Q: Here are the sequences of the target and the starting design.

Target, Polycomb complex protein BMI-1-A: MSLLKMPLQQLNPHIMCVLCAGYLVDATTIIECLHSFCRSCIVKYLQSSHHCPVCDAEVHKTKPLLHIRPDRPLQDIVNKLVPGLVYDETQSPPGIRRKDRKRRHCSHR

Starting nanobody: QVQLQESGGGLVQAGGSLRLSCAASGNIDGIIVYGWYRQAPGKEREFVASILNLGVTKYADSVKGRFTISRDNAKNTVYLQMNSLKPEDTAVYYCAVAWEYIGRKPSDYDYWGQGTQVTVSS

This is the structural model for those sequences.
Amino acid sequence: MSLLKMPLQQLNPHIMCVLCAGYLVDATTIIECLHSFCRSCIVKYLQSSHHCPVCDAEVHKTKPLLHIRPDRPLQDIVNKLVPGLVYDETQSPPGIRRKDRKRRHCSHR
Amino acid sequence: QVQLQESGGGLVQAGGSLRLSCAASGNIDGIIVYGWYRQAPGKEREFVASILNLGVTKYADSVKGRFTISRDNAKNTVYLQMNSLKPEDTAVYYCAVAWEYIGRKPSDYDYWGQGTQVTVSS
């Protein structure tokens, strides 16, 4: 049965980060266009671009990091919707239980 | 460890259409962005279009409205539908992939295909 897949498939474009393909972690929203990303993803991205990854709107000419804000309500929604996917990570084969988490978790270095 | 094979290039008259394909194989899990680039003789490689995760597409101003990028996840293939072709679209077209979306520079991509020639005659 794909009950969890069906609701998440319809919701995924709204609760996933385009920069890492994972669910939002520390959801952070660009003030000017309201597109959202993982904080670490958008902070890293804005080091080399001043434009939104989704819509290319200019975030700010010189200080883009001042024009993003934590989006706690969005992150609360993501956390409530994703508990089943967290259980999917815990049901990963023994010895690789973090594998599914890496595919959904933002990769940051 | 990733191979990209472009196909679909050729000779076409101005106003015509072509569809380019880029088939990806190898260790392709986790690709964040596919890009199409082109290089005309004596010119630098330039951005044409890209498709990110979740269906986000981007286009160079010179091709917007004429070209459409799409992907077929079942075939691990990305397409570039090129309509209303002009002689200035003549170039070798390259497919590229990256595991991070950084920007539109060629240096922002991890792997490249060998290219396919597109020639648009007047």

How does the binder sit?

A: All structures and outcomes here come from computation, not measurement. Numbering is sequential along each chain, not an antibody scheme. The binder's Ile32 in CDR1 and Leu52, Asn53, Leu54 and Val56 in CDR2 cover the target loop from Met16 to Ala21. In CDR3, Tyr101 lies against target Leu19, Tyr45 and Pro53. Binder Lys58 and Arg104 form salt bridges with target Asp56, and binder Glu100 with target Lys44. Each step mutates the running best, initially this design.

Q: The first step is Asn53 to Phe, where Asn touches target Ala21. Is predicted affinity enhanced?

A: No, diminished. Phe adds target Met16, but the pose shifts and binder Ile32 loses target Leu19. The ring may be too bulky for the original seating. Asn stays.

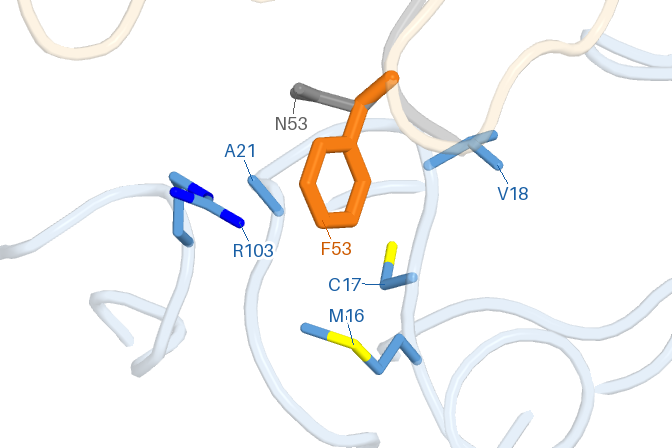
Asn53 to Phe near target Met16 and Ala21, with the old side chain gray, the new one orange and target residues blue. Here and below, any dashes link polar atoms that lie close in one sampled model; the discussion ignores those that don't recur across predictions.

Q: Leu54 rests against target Met16 and Val18. Characterise the effect of Leu54 to Val.

A: Strongly unfavourable: predicted binding suffers badly, and no reliable pose emerges. Val may be too short to cover this hydrophobic patch, so Leu stays.

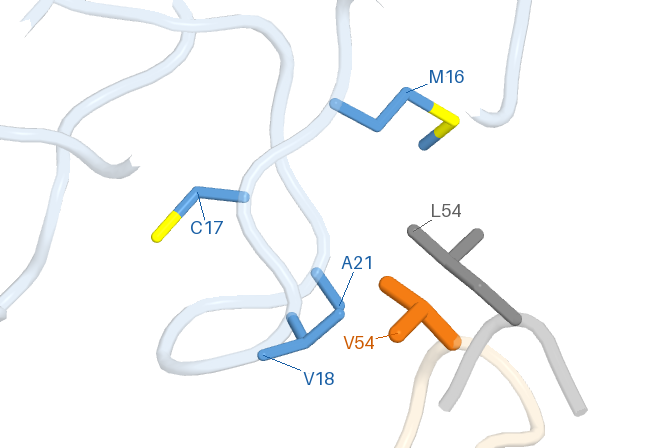
Leu54 to Val, with target Met16 and Val18.

Q: Ile32 contacts target Leu19 and Cys20. Does Ile32 to Val make the binder bind better?

A: No, it is predicted to bind worse. Val keeps only Cys20. Binder Tyr101 gains a backbone hydrogen bond with target Leu19, but binder Arg104 loses its salt bridge. Ile probably fills the space better, and stays.

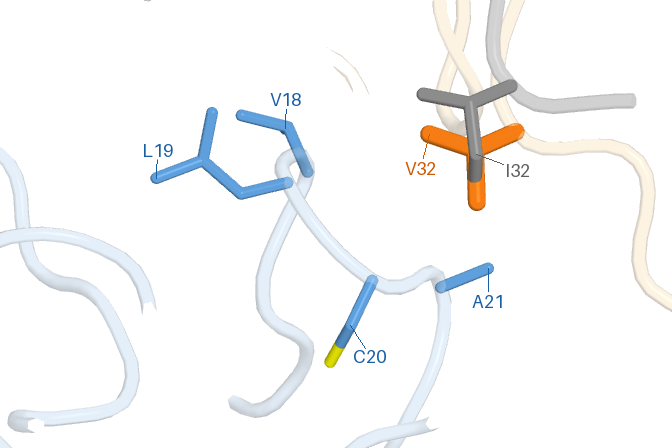
Ile32 to Val, with target Leu19 and Cys20.

Q: Leu52 leans on target Val18. Would you expect Leu52 to Met to destabilise the complex?

A: No, predicted stability is about the same. Met keeps Val18, and binder Lys58 picks up target Val54. One aliphatic chain seems to serve as well as the other, and Leu stays.

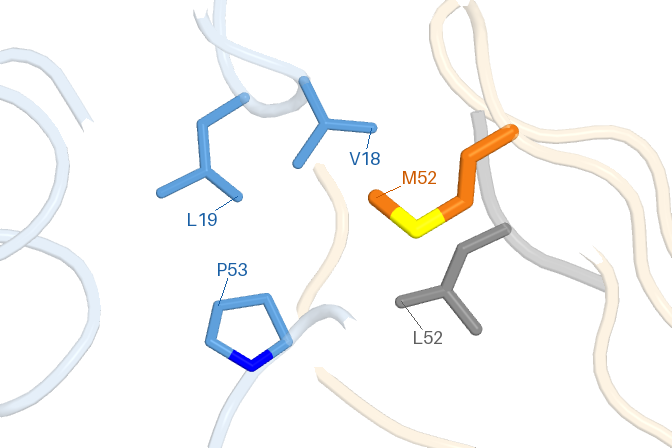
Leu52 to Met, with target Val18 and Pro53.

Q: Ile102 in CDR3 only grazes target Tyr45, Ser48 and Ser49. Does Ile102 to Arg enhance affinity?

A: Yes, predicted affinity is enhanced, and this becomes the running best. Arg skims the same residues, while binder Ile32 loses target Leu19, so the contacts don't explain the gain. A charged side chain may suit this polar rim.

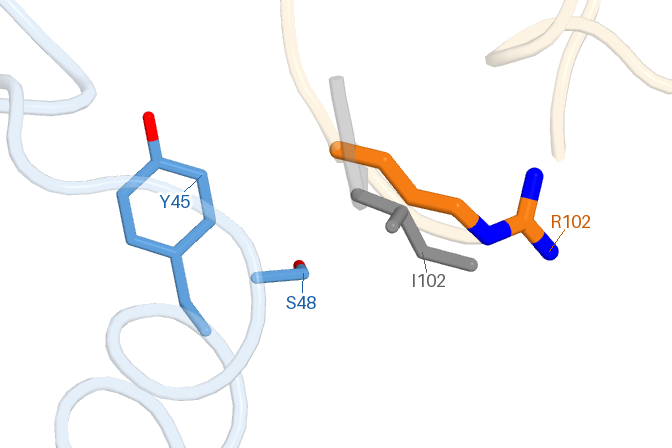
Ile102 to Arg, with target Tyr45 and Ser48.

Q: Tyr101 meets target Leu19, Tyr45 and Pro53, and binder Arg104 pairs with target Asp56. What is the effect of Tyr101 to Leu with Arg104 to Thr?

A: Very unfavourable: predicted binding falls sharply, with no trustworthy pose. An aromatic ring and a positive charge go together, so neither can be blamed alone. Both mutations are dropped.

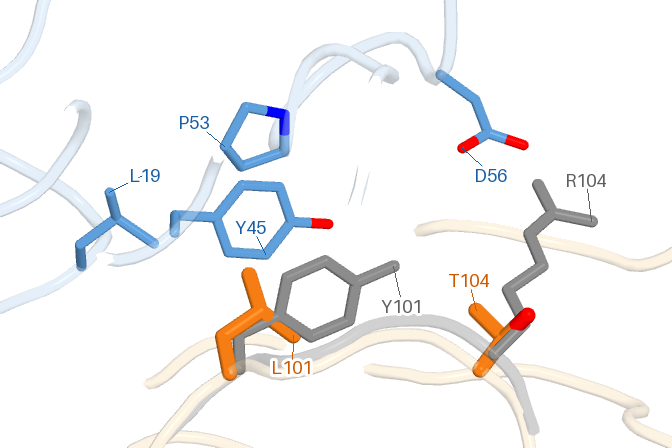
Tyr101 to Leu and Arg104 to Thr, with target Leu19, Tyr45, Pro53 and Asp56.

Q: Back at Leu54, against target Met16 and Val18, does Leu54 to Ile improve binding?

A: No, it is predicted to bind far worse, and Leu stays. Ile keeps both contacts and adds target Pro13, while binder Ile32 gains target Ala21. That doesn't explain the loss, though branching nearer the backbone may fit poorly in this design.

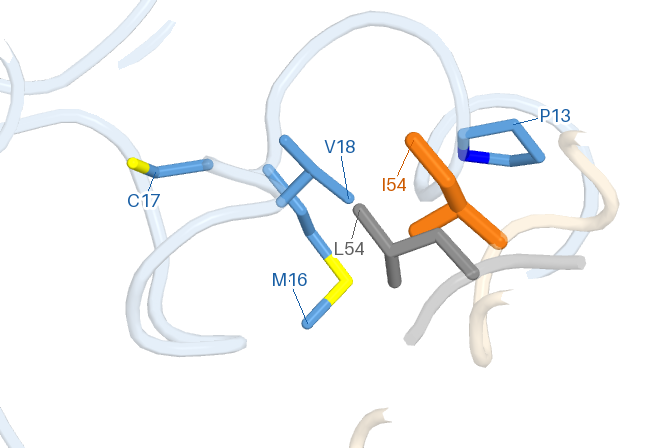
Leu54 to Ile, with target Pro13, Met16 and Val18.

Q: Glu100 forms a salt bridge with target Lys44. Would Glu100 to Leu destabilise the complex?

A: Yes, the complex is predicted to be less stable. Leu merely brushes Lys44 and cannot pair with its charge, the likely cost. Glu stays.

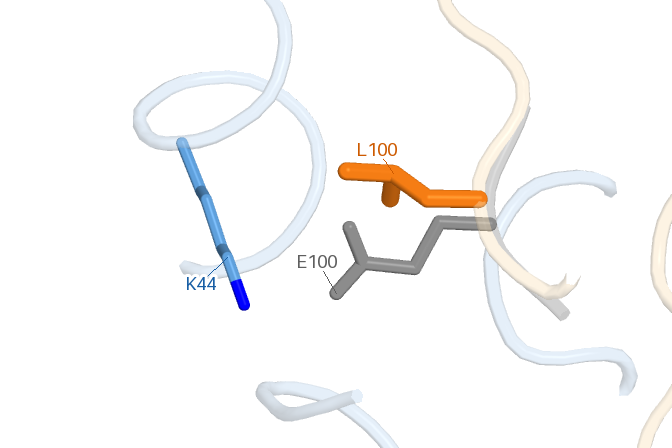
Glu100 to Leu, with target Lys44.

Q: Leu52 still sits against target Val18. Does the Leu52 to Phe variant show enhanced affinity?

A: Yes, enhanced in the prediction, making it the running best. Phe holds Val18, and binder Leu54 now also reaches target Ala21. A broad, rigid ring may seat CDR2 better than Leu or Met.

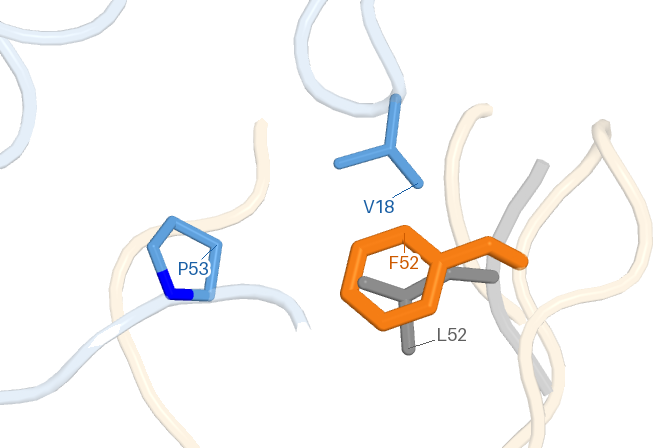
Leu52 to Phe, with target Val18 and Pro53.

Q: In this design Ile32 touches target Leu19 and Cys20, and Arg102 makes a backbone hydrogen bond to target Ser48. Characterise Ile32 to Leu with Arg102 to Tyr.

A: Unfavourable: predicted binding suffers, and neither is kept. Leu retains both contacts, while Tyr lies against target Lys44, the Ser48 bond goes and the pose moves. Either mutation could be responsible.

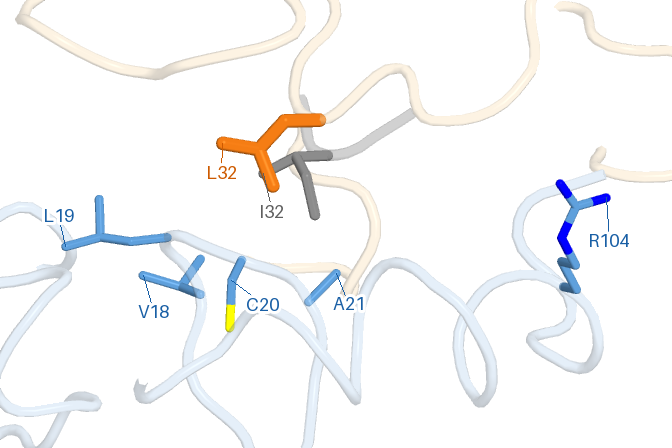
Ile32 to Leu, with target Leu19 and Cys20.

Q: Tyr101 spans target Leu19, Tyr45 and Pro53. Does Tyr101 to Ile bind better?

A: No, predicted binding is worse. Ile reaches only Leu19, and the binder shifts. It probably takes the ring's breadth to bridge all three, so Tyr stays.

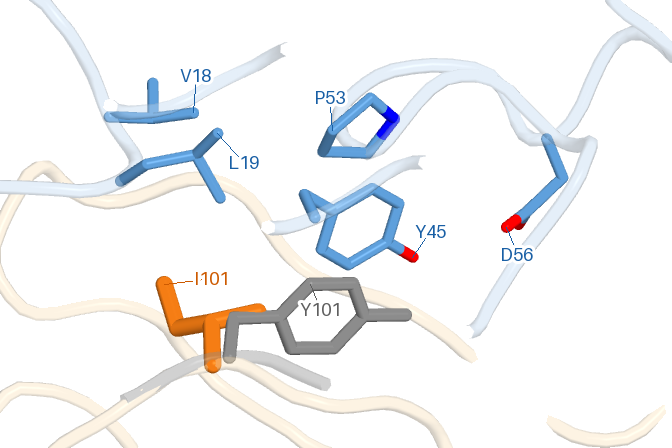
Tyr101 to Ile, with target Leu19, Tyr45 and Pro53.

Q: Leu54 now covers target Met16, Val18 and Ala21. Would you expect Leu54 to Gln to destabilise the complex?

A: Yes, a large destabilisation is predicted, and Leu stays. Gln keeps Met16 and Val18 and hydrogen bonds to the backbone of target Cys17, while Ala21 passes to binder Ile32. The bond probably cannot repay the cost of putting a polar amide on a hydrophobic patch.

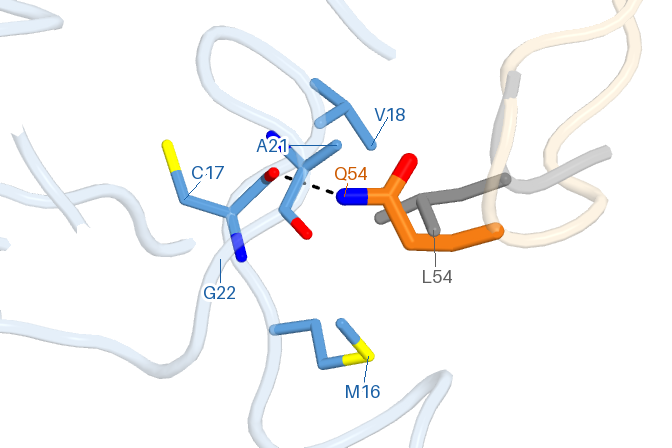
Leu54 to Gln, with target Met16, Cys17, Val18 and Ala21.

Q: Leu54 has those same contacts, and Asp108 in CDR3 has no steady one. Does Leu54 to Ile with Asp108 to Phe enhance affinity?

A: Yes, predicted affinity is enhanced, and both enter the running best. Ile covers target Met16, Val18 and Ala21, and Phe just grazes target Ser48. Ile54 fared badly before, so Phe108 may be compensating, or binder Phe52 may now accommodate Ile. Neither mutation can take the credit alone.

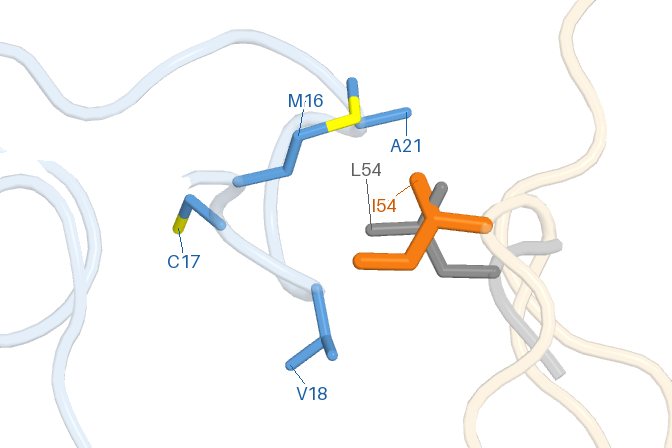
Leu54 to Ile, with target Met16, Val18 and Ala21.

Q: Ile32 now touches just target Cys20. What is the effect of Ile32 to Phe?

A: Strongly unfavourable: predicted binding drops steeply, and the pose becomes uncertain. There may be no room for a ring so near the target loop. Ile stays.

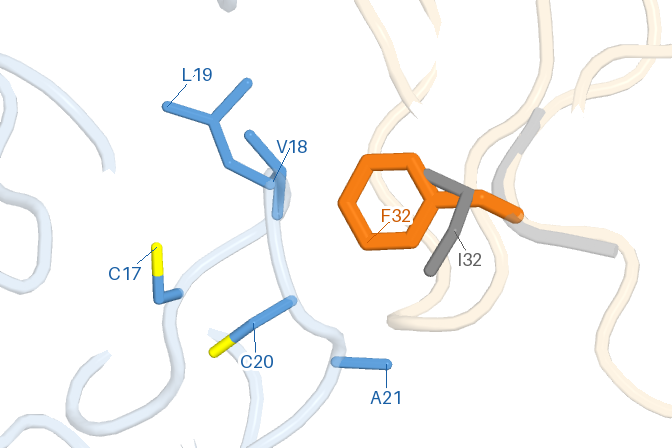
Ile32 to Phe, laid onto the earlier design's pose, with target Leu19 and Cys20.

Q: Phe52 meets target Val18, and Ile54 meets target Met16, Val18 and Ala21. Does Phe52 to Leu with Ile54 to Leu improve binding?

A: No, it is predicted to bind worse, so both reversions are dropped. Leu52 keeps Val18, but Leu54 misses Ala21, while binder Val56 and Lys58 gain contact with target Val54. This fits the earlier benefit of Phe52, without separating the two positions.

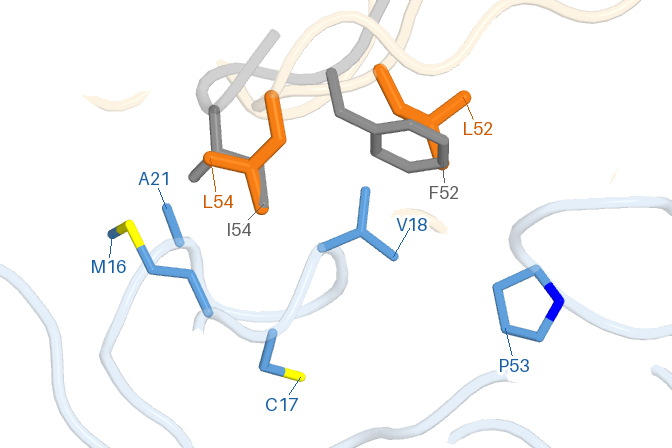
Phe52 to Leu and Ile54 to Leu, with target Met16, Val18 and Ala21.

Q: Tyr101 still bridges target Leu19, Tyr45 and Pro53. Would Tyr101 to Val destabilise the complex?

A: Yes, severely, according to the prediction. Val touches Leu19 and Tyr45 but misses Pro53, and binder Ile32 gains target Ala21. Like Ile, it seems too small to replace the ring. Tyr stays.

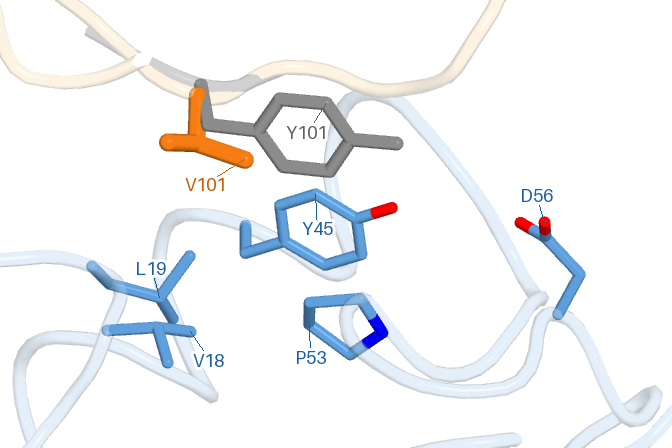
Tyr101 to Val, with target Leu19, Tyr45 and Pro53.

Q: Asp29 in CDR1 makes no lasting target contact. Does Asp29 to Glu enhance affinity?

A: No, predicted affinity is comparable. Glu finds no steady partner either, so the same charge on a longer chain probably changes little. Asp stays.

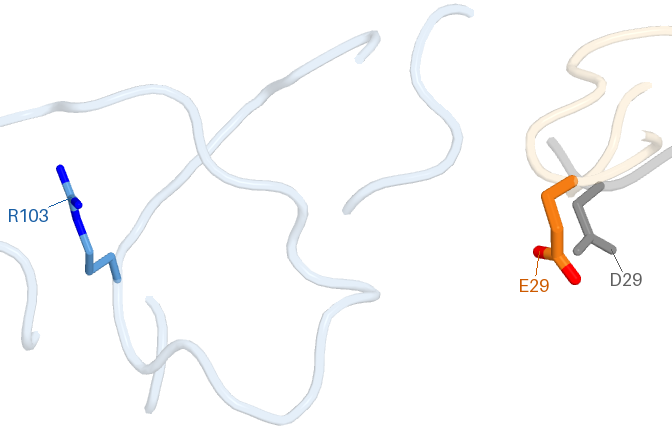
Asp29 to Glu, with target Arg103.

Q: Phe52 rests against target Val18. Characterise the effect of Phe52 to Tyr.

A: Neutral: predicted binding is essentially unaltered, and Phe stays. Tyr keeps Val18, touches target Pro53 and hydrogen bonds to its backbone. Binder Arg104 and Phe108 also settle against target Asp56 and Ser48, respectively. The new bond may only offset the water the hydroxyl gives up.

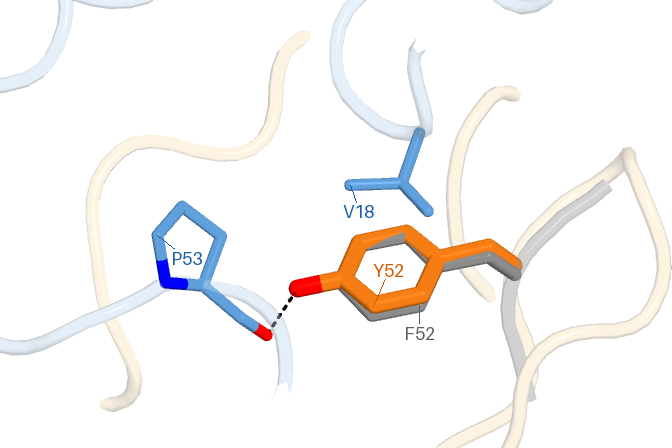
Phe52 to Tyr, with target Val18 and Pro53.

Q: Arg102 has its backbone hydrogen bond to target Ser48. Does Arg102 to Pro make the binder bind better?

A: No, predicted binding is worse, and Arg stays. The bond survives, so the contacts don't explain the loss. Pro may constrain CDR3, or the charged side chain may be missed.

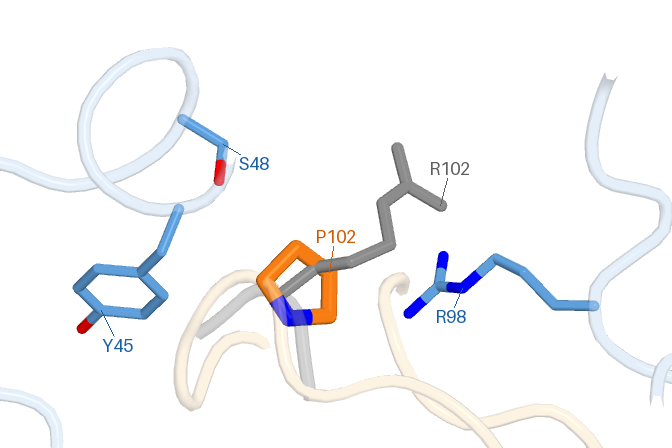
Arg102 to Pro, with the old binder laid onto the new pose, near target Tyr45 and Ser48.

Q: Which design is best overall?

A: The one carrying Leu52 to Phe, Leu54 to Ile, Ile102 to Arg and Asp108 to Phe. It is predicted to bind far better than the start, with a confidently modelled interface.

Its sequence: QVQLQESGGGLVQAGGSLRLSCAASGNIDGIIVYGWYRQAPGKEREFVASIFNIGVTKYADSVKGRFTISRDNAKNTVYLQMNSLKPEDTAVYYCAVAWEYRGRKPSFYDYWGQGTQVTVSS

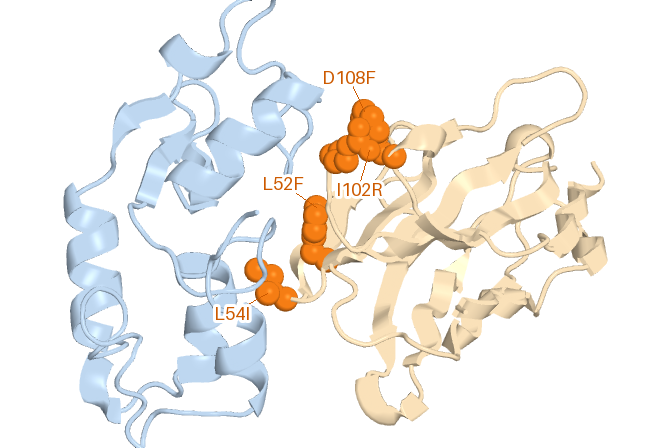
The whole final complex, with the target pale blue, the binder pale orange and side chains that differ from the start as orange spheres.

Q: What does this target want from a binder?

A: The predictions favour well-fitted hydrophobic side chains over the target's Met16 to Ala21 loop: Ile at binder position 32, Phe or Tyr at 52, and Leu or Ile at 54, with Ile faring well only alongside Phe52 and Phe108. Binder Tyr101 appears central, joining target Leu19, Tyr45 and Pro53.

Around that core, they favour binder Glu100 opposite target Lys44, and Arg at 102 near target Ser48. Binder Lys58 and Arg104 pair with target Asp56 in the best design, though neither is tested alone.

They disfavour Phe at binder positions 32 and 53, Val at 32, Val or Gln at 54, smaller aliphatic residues at 101, Leu at 100 and Pro at 102. Extra contacts or hydrogen bonds alone do not assure better predicted binding.